The target is a carbonic anhydrase from Chlamydiota.

Target sequence: MLSLFNKPLHADHSADRRNSLLQGQAPFATIVSCSDSRVPPEIIFDQGTGNLFIVRVAGNVAGPIELDSIDYSAKVLGSSLILVMGHESCGAVKAVVEKSTQGIENVAALIQPAVKKTTNLEMAIKANVKYVVAQLKKTPILKQLIAEKKLGCVGAYYKIETGSVEILK

Starting minibinder: MSRRERRRRLRRAYHEALRDRRGNPAGQALVLYARAYARRTGRPLEEITEEELDRIADALLDALDEEDFDEFVQ

Folding the sequences together gives this model.
């Protein structure tokens, strides 16, 4: 009996949770991750409804539209953390490394500066995450929030094989 | 500041973040990583040992510059 009432946080996806959010959302973190169907942020981080603001596009890149969403979460909603997460076997990064990017030219253009000449896929994926983190930290709104101690921005690498999330420097 | 002292401050930030989800970014980061670890290992968060949490905290500290750490734990 006592252990059930004293158990710490659960990932809450209940109807009651949904109804509690009708008046608005208050996510504590923004996850910038790939659209890859194998990489579901709420499941990976064991988070309930309303806790994360998700920005997902192929290759976990941040163009102008993605940046608007990230700015909205950090400035308007007041989330205090941005986590950019790349993942094992990312198809978009692989396409850039293999120079086979027909059909995804805008995504590829955002990845290319990060990967330069590397042919190792894992290194390229991690380099892309670090590049996106660095670029986000330079943008006007996020830079100001970081300087004000209201926001942090970090990178991570998700391994599909093991389910592990590696923290990137 | 020493690695040991930075770990202590990060652990404090972690516990504060568990109580207040809008808290310090470093604490929030550690909460996210700890929950991902707990889920991957099939265990509830309360079953993660202090030694396991310390390893995750050390990985986060390894990823942060000292300047970034000071910004996160203020």
């Amino acid at each position: 009996m006592l252990s059930l009432f004293n158990k710490p946080l659960h990932a809450d996806h209940s109807a009651d949770r949904r109804n509690s959010l009708l008046q608005g959302q208050a996510p504590f973190a923004t996850i910038v991750s790939c659209s890859d169907s194998r990489v579901p942020p709420e499941i990976i981080f064991d988070q309930g409804t309303g806790n994360l603001f998700i920005v997902r596009v192929a290759g976990n890149v941040a163009g102008p539209i993605e940046l608007d969403s990230i700015d909205y979460s950090a400035k308007v909603l007041g989330s205090s953390l941005i986590l950019v997460m790349g993942h094992e076997s990312c198809g978009a990064v692989k396409a850039v490394v293999e120079k086979s990017t027909q059909g995804i030219e805008n995504v590829a253009a955002l990845i290319q500066p990060a990967v330069k000449k590397t042919t190792n896929l894992e290194m390229a994926i991690k380099a892309n995450v670090k590049y996106v983190v660095a670029q986000l930290k330079k943008t006007p709104i996020l830079k100001q929030l970081i300087a004000e101690k209201k926001l942090g921005c970090v990178g991570a690498y998700y391994k599909i094989e093991t389910g592990s999330v590696e923290i990137l420097k | 500041m020493s690695r040991r002292e930075r770990r202590r401050r990060l652990r404090r930030a972690y516990h504060e973040a568990l109580r207040d989800r809008r808290g310090n970014p470093a604490g929030q980061a550690l909460v996210l990583y700890a929950r991902a670890y707990a889920r991957r290992t099939g265990r509830p968060l309360e079953e993660i040992t202090e030694e396991e949490l310390d390893r995750i905290a050390d990985a986060l500290l390894d990823a942060l510059d000292e300047e970034d750490f000071d910004e996160f734990v203020q």

All structures and binding outcomes here were predicted computationally, and none was measured in an experiment.

## Candidate 1: Glu46Asp

The binder's Glu46, in a loop, had no consistent contact with the target. With Glu46Asp, expected binding was about the same as for the starting design, which remained the incumbent. The shorter acid touched the target's Pro8, to no evident benefit.

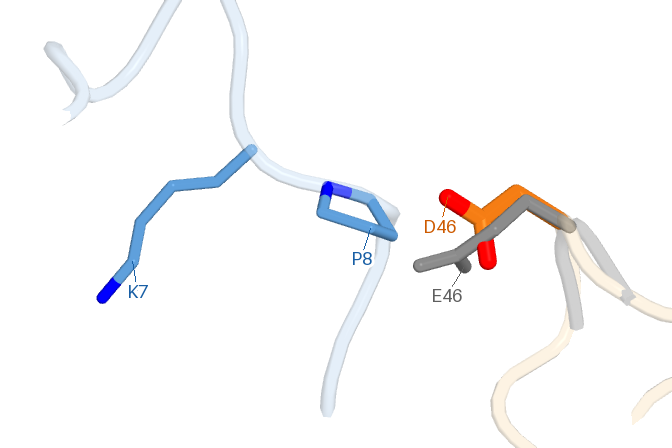
Glu46Asp near target Lys7 and Pro8, with the old side chain gray, the new one orange and target residues blue. In every panel, a dashed line is a polar contact in that particular model; the text goes by what most predictions agree on, which may be fewer bonds.

## Candidate 2: Arg21Lys

Arg21Lys changed a binder loop residue that lay against the target's Phe28. The candidate was expected to bind about as well as the incumbent and was set aside. Lysine kept the contact, probably because either long side chain can lay its carbons against an aromatic ring.

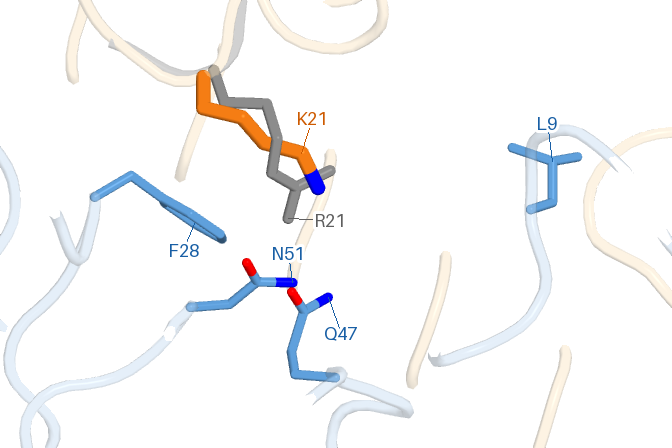
Arg21Lys near target Phe28 and Gln47.

## Candidate 3: Arg39Leu

In the binder's second helix, Arg39 hydrogen-bonded to the backbone of target Ile43 and touched both Ile43 and Asp46. Arg39Leu left predicted binding essentially unchanged and was not kept. Leucine reached only Asp46, and binder Phe72 lost touch with target Val154. The arginine's hydrogen bond appeared dispensable.

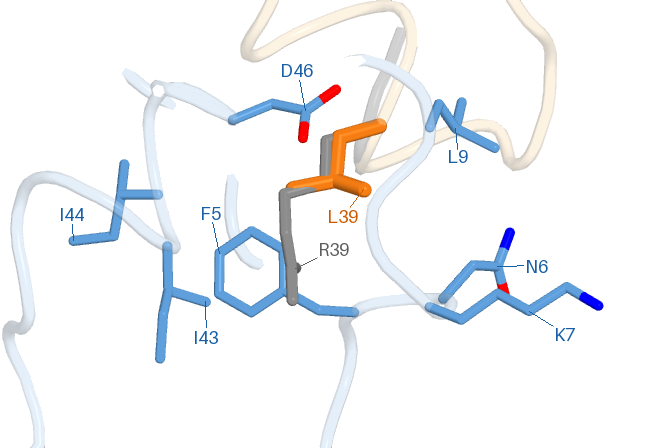
Arg39Leu near target Ile43 and Asp46.

## Candidate 4: Arg35Glu

Arg35Glu reversed a charge on the same helix, where the arginine formed a salt bridge with target Asp46 and hydrogen bonds to the backbones of Leu9 and Asp46. The result was expected to be neither a stronger nor a weaker binder, and the incumbent stayed. Glutamate hydrogen-bonded to target His10 instead. That may have compensated, or the exposed salt bridge may have been worth little.

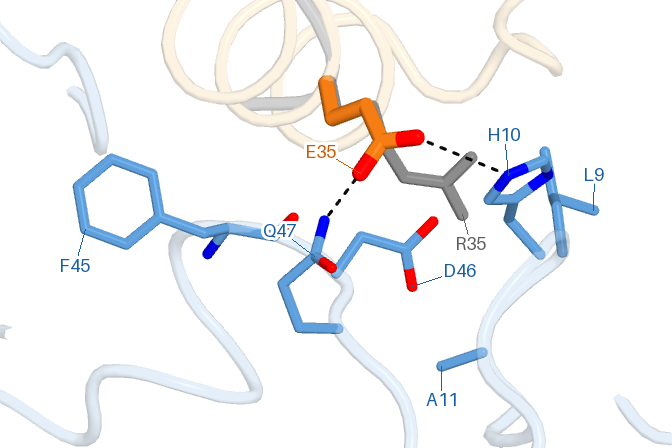
Arg35Glu near target Leu9, His10 and Asp46.

## Candidate 5: Leu32Ala, Ala59Gln, Ala63Pro

This candidate combined Leu32Ala in the binder's second helix with Ala59Gln and Ala63Pro in its third. Leu32 had nestled against target Phe28, Phe45 and Gln47, while Ala59 grazed Ile167 and Ala63 touched Lys169.

It was expected to be a far weaker binder and was dropped. The complex could not be modelled with confidence, so no new contacts could be read. Alanine may have left a gap in a hydrophobic patch, and proline may have disrupted the third helix, but no substitution was tested alone.

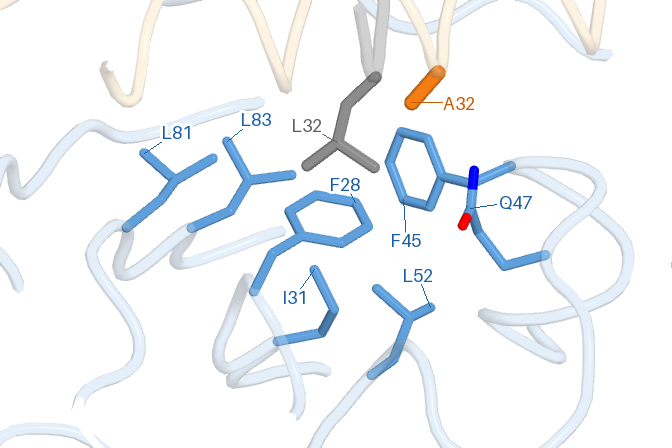
Leu32Ala near target Phe28, Phe45 and Gln47.

## Candidate 6: Glu46Trp

Glu46Trp put a large aromatic group in place of the binder's loop glutamate, which lacked a lasting target partner. Expected binding stayed level, and the incumbent was retained. Tryptophan lay against target Pro8 and Leu9. As with aspartate, reaching this peripheral loop seemed to add little.

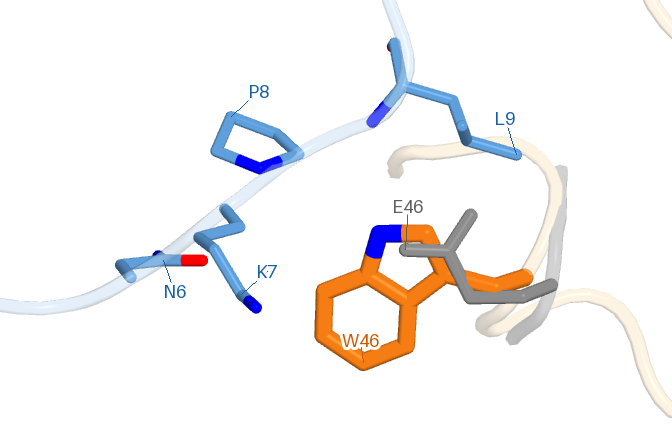
Glu46Trp near target Pro8 and Leu9.

## Candidate 7: Phe72Glu

Phe72, in the binder's fourth helix, rested on the target strand carrying Gly152 and Val154. The Phe72Glu candidate was expected to bind much like the incumbent and was not adopted. Glutamate found no stable partner, but binder Glu67 gained a salt bridge with target Lys137. Either this offset the loss or the ring had contributed little.

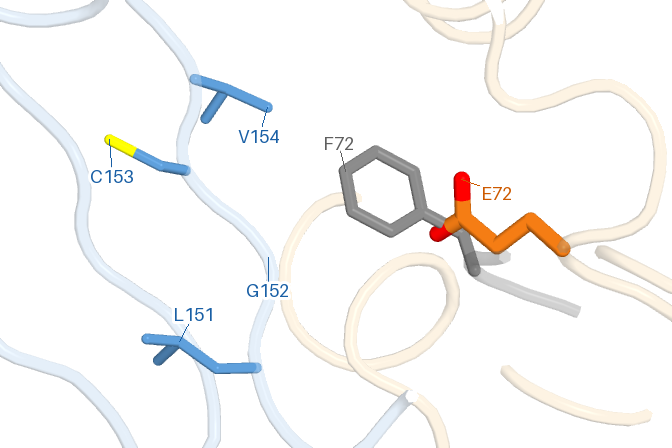
Phe72Glu near target Gly152 and Val154.

## Candidate 8: Leu64Tyr

Leu64Tyr enlarged a binder loop residue that did not reliably meet the target. No real change in binding was predicted, so leucine stayed. Tyrosine reached target Val154, but the added contact apparently counted for little.

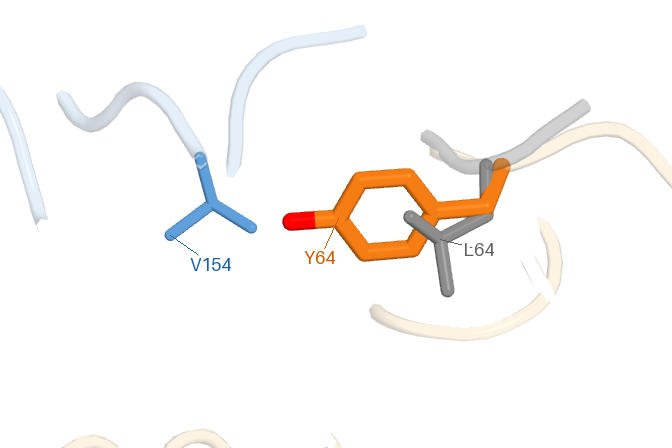
Leu64Tyr near target Val154.

## Candidate 9: Tyr33Arg, Arg39Glu, Leu64Gln

Tyr33Arg, Arg39Glu and Leu64Gln were made together. In the binder's second helix, Tyr33 had covered target Leu83, Val165 and Ile167, and Arg39 had engaged Ile43 and Asp46. Leu64 had no regular partner.

A weaker binder was expected, and the incumbent stood. Arg33 still touched Val165 and Ile167 and hydrogen-bonded to the Val165 backbone, but it lost Leu83. Glu39 sat close to the like-charged Asp46, and Gln64 only brushed Val154. A charge on the hydrophobic strands and repulsion between acids were both plausible costs, though they could not be separated.

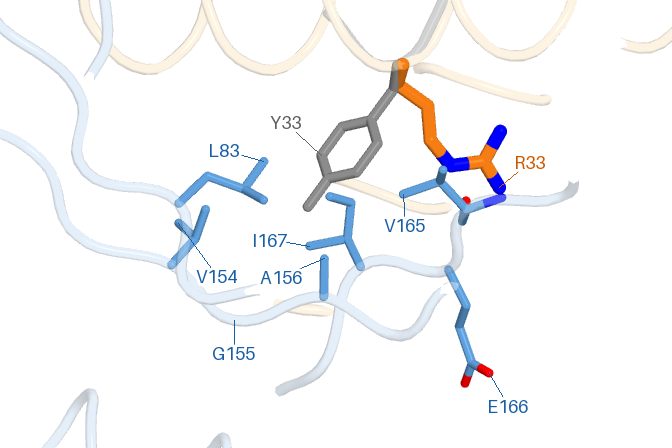
Tyr33Arg near target Leu83, Val165 and Ile167.

## Candidate 10: Arg21Pro, Pro44Arg, Glu71Asn

Arg21Pro and Pro44Arg fell in binder loops, and Glu71Asn in the fourth helix. Arg21 had leaned on target Phe28 and Glu71 on Lys149, while Pro44 had no persistent contact.

This candidate was expected to be a stronger binder and became the incumbent with all three substitutions. Pro21 kept the Phe28 contact, Arg44 met Pro8, and Asn71 lightly touched Ile146 and Lys149. Binder Phe72 also reached target Leu81. Proline may have stiffened the loop while offering Phe28 a nonpolar ring, but the gain could be credited only to the set.

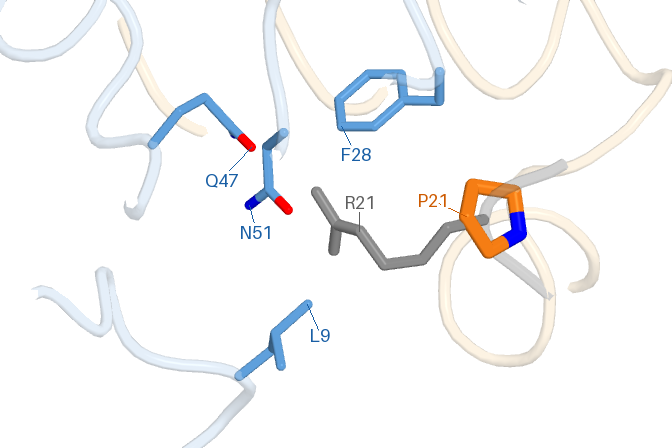
Arg21Pro near target Phe28 and Gln47.

## Candidate 11: Phe72Met

Phe72Met replaced the binder ring that now touched target Leu81, Gly152 and Val154. The substitution was expected to give a stronger binder and was carried forward.

Methionine kept Gly152 and Val154 but not Leu81. Elsewhere, binder Arg22 gained hydrogen bonds to the backbones of target Ala26, Pro27 and Leu77, while binder Arg35 lost its bond to Leu9. A flexible nonpolar side chain may have let the binder settle better. Since glutamate had been tolerated here in the starting design, the benefit may have come more from that adjustment than from local contact.

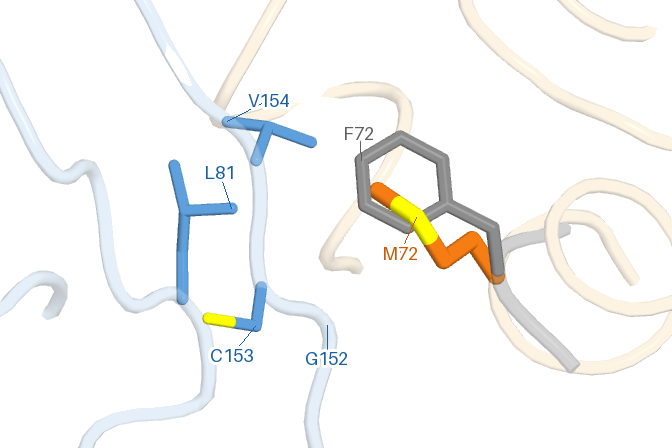
Phe72Met near target Leu81, Gly152 and Val154.

## Candidate 12: Arg44His

Arg44His altered a binder loop residue that by now had no dependable target contact. The candidate was expected to match the incumbent and was not taken up. Histidine found no partner either, consistent with a position that mattered little to the interface.

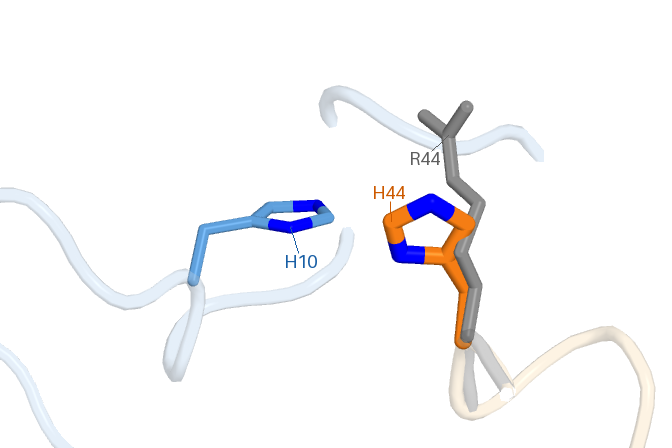
Arg44His near target His10.

## Candidate 13: Val31Phe

Val31, in the binder's second helix, made no sustained contact with the target. Val31Phe brought no appreciable change in predicted binding, and valine was retained. The new ring met target Phe28, binder Asn24 formed a backbone hydrogen bond with Ser80, and binder Arg35 regained Leu9. However, binder Arg22 lost its bonds to Ala26, Pro27 and Leu77, so gains and losses may have cancelled.

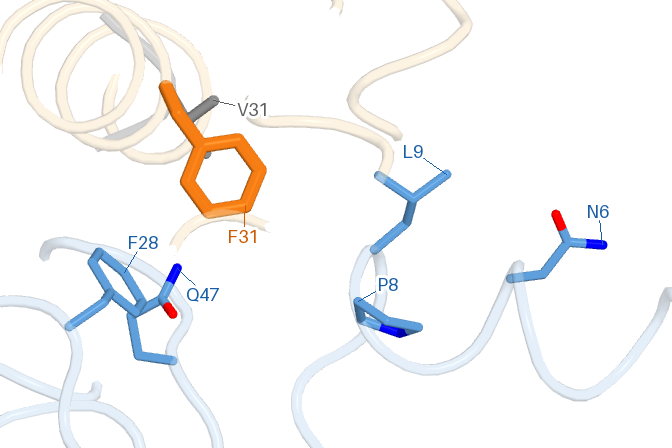
Val31Phe near target Phe28 and Leu9.

## Candidate 14: Arg22Tyr, Gln28Asp, Ala63Leu

The binder received Arg22Tyr, Gln28Asp and Ala63Leu together. From its loop, Arg22 had hydrogen-bonded to the backbones of target Ala26, Pro27, Leu77 and Gly78. Gln28, in the second helix, had touched target Phe28 and Leu81 and hydrogen-bonded to Ser80. Ala63 had met Lys169.

The combination was expected to be a weaker binder and was discarded. Tyr22 lay against Ala26 and Phe28 but kept only the bond to Ala26. Asp28 stayed beside Phe28 and Leu81 without bonding to Ser80. Leu63 spread across Ile167, Leu168 and Lys169, and binder Arg35 regained Leu9. The lost arginine bonds or an acid against nonpolar groups could have been responsible, though neither was isolated.

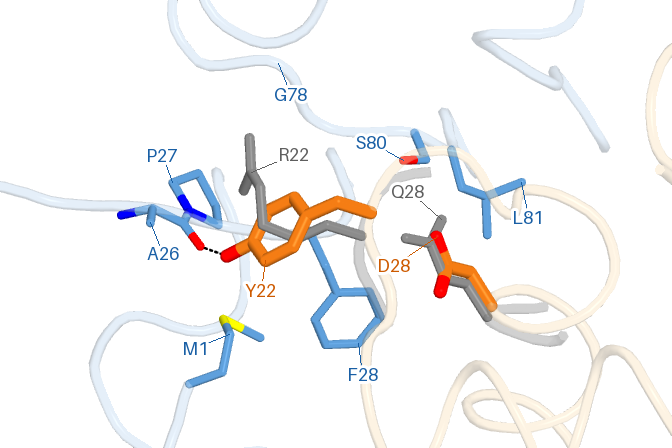
Arg22Tyr and Gln28Asp near target Ala26, Phe28, Ser80 and Leu81.

## Candidate 15: Arg35Leu

Arg35Leu removed the binder arginine that held target Asp46 through a salt bridge and a hydrogen bond to its backbone. Expected binding was comparable, and the incumbent stayed. Leu35 touched target Pro8 and binder Leu45 reached Leu9, while binder Arg39 lost touch with Asp46. Together with Arg35Glu, this suggested that the salt bridge was not essential.

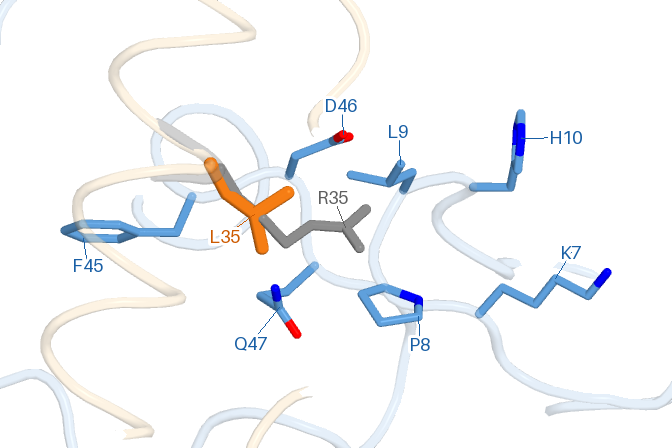
Arg35Leu near target Pro8 and Asp46.

## Candidate 16: Gln28Ala

Gln28Ala shortened the binder side chain that touched target Phe28 and Leu81 and hydrogen-bonded to Ser80. It was expected to yield a stronger binder and became the incumbent.

Alanine kept both nonpolar contacts. The backbone hydrogen bond with Ser80 passed from binder Gly23 to Pro21, binder Ala59 settled against Ile167, and binder Arg22 lost its bond to Gly78. A small, helix-favoring residue probably suited this hydrophobic spot better than a polar one, a reading also compatible with the Gln28Asp combination.

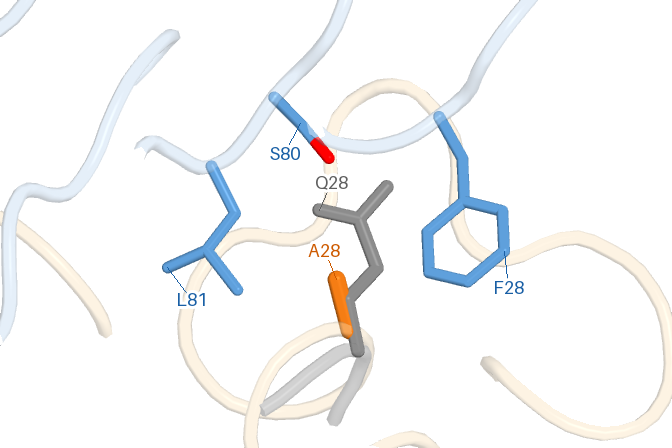
Gln28Ala near target Phe28, Ser80 and Leu81.

## The final design

The best design carried Arg21Pro, Gln28Ala, Pro44Arg, Glu71Asn and Phe72Met. It was expected to be a far stronger binder than the starting design, and its interface was modelled with confidence.

Final sequence: MSRRERRRRLRRAYHEALRDPRGNPAGAALVLYARAYARRTGRRLEEITEEELDRIADALLDALDEEDFDNMVQ

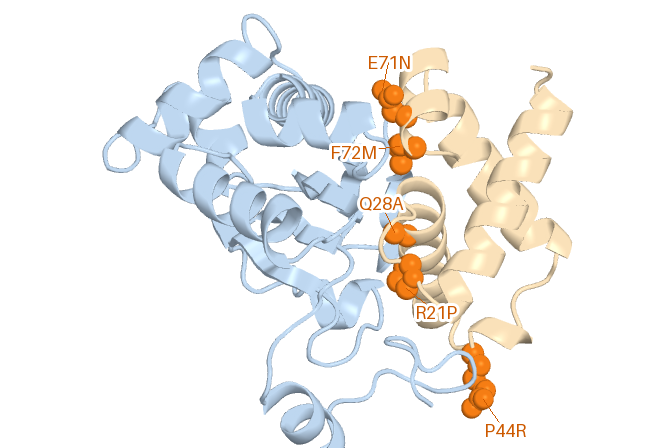
The final complex, with the target pale blue, the binder pale orange and side chains that differ from the start as orange spheres.

## What the predictions favored

The predictions favored a largely nonpolar face on the binder's second helix, laid across target Phe28, Phe45, Leu81, Leu83, Val165 and Ile167. Alanine was preferred at binder position 28, beside the untested Ala29 and Ala36. Leu32 and Tyr33 supplied hydrophobic bulk, although their importance was inferred only from combined substitutions. Binder Ala59 and Leu60 also covered target Ile167.

At the edges, the predictions favored methionine at binder position 72, over target Gly152 and Val154. Pro21 beside target Phe28 was supported only as part of a set with Arg44 and Asn71. Arg22 suited the target backbone around Ala26 and Leu77. Binder positions 31, 35, 44, 46 and 64 tolerated the single substitutions tried, as 39 did leucine, and added contact with target Pro8 or Leu9 brought no predicted gain alone.

The features to avoid, each seen only in a combination expected to bind more weakly, were a truncated Leu32, a proline in the third helix, charges at binder positions 28 or 33, an acid at 39 facing target Asp46, and tyrosine in place of Arg22.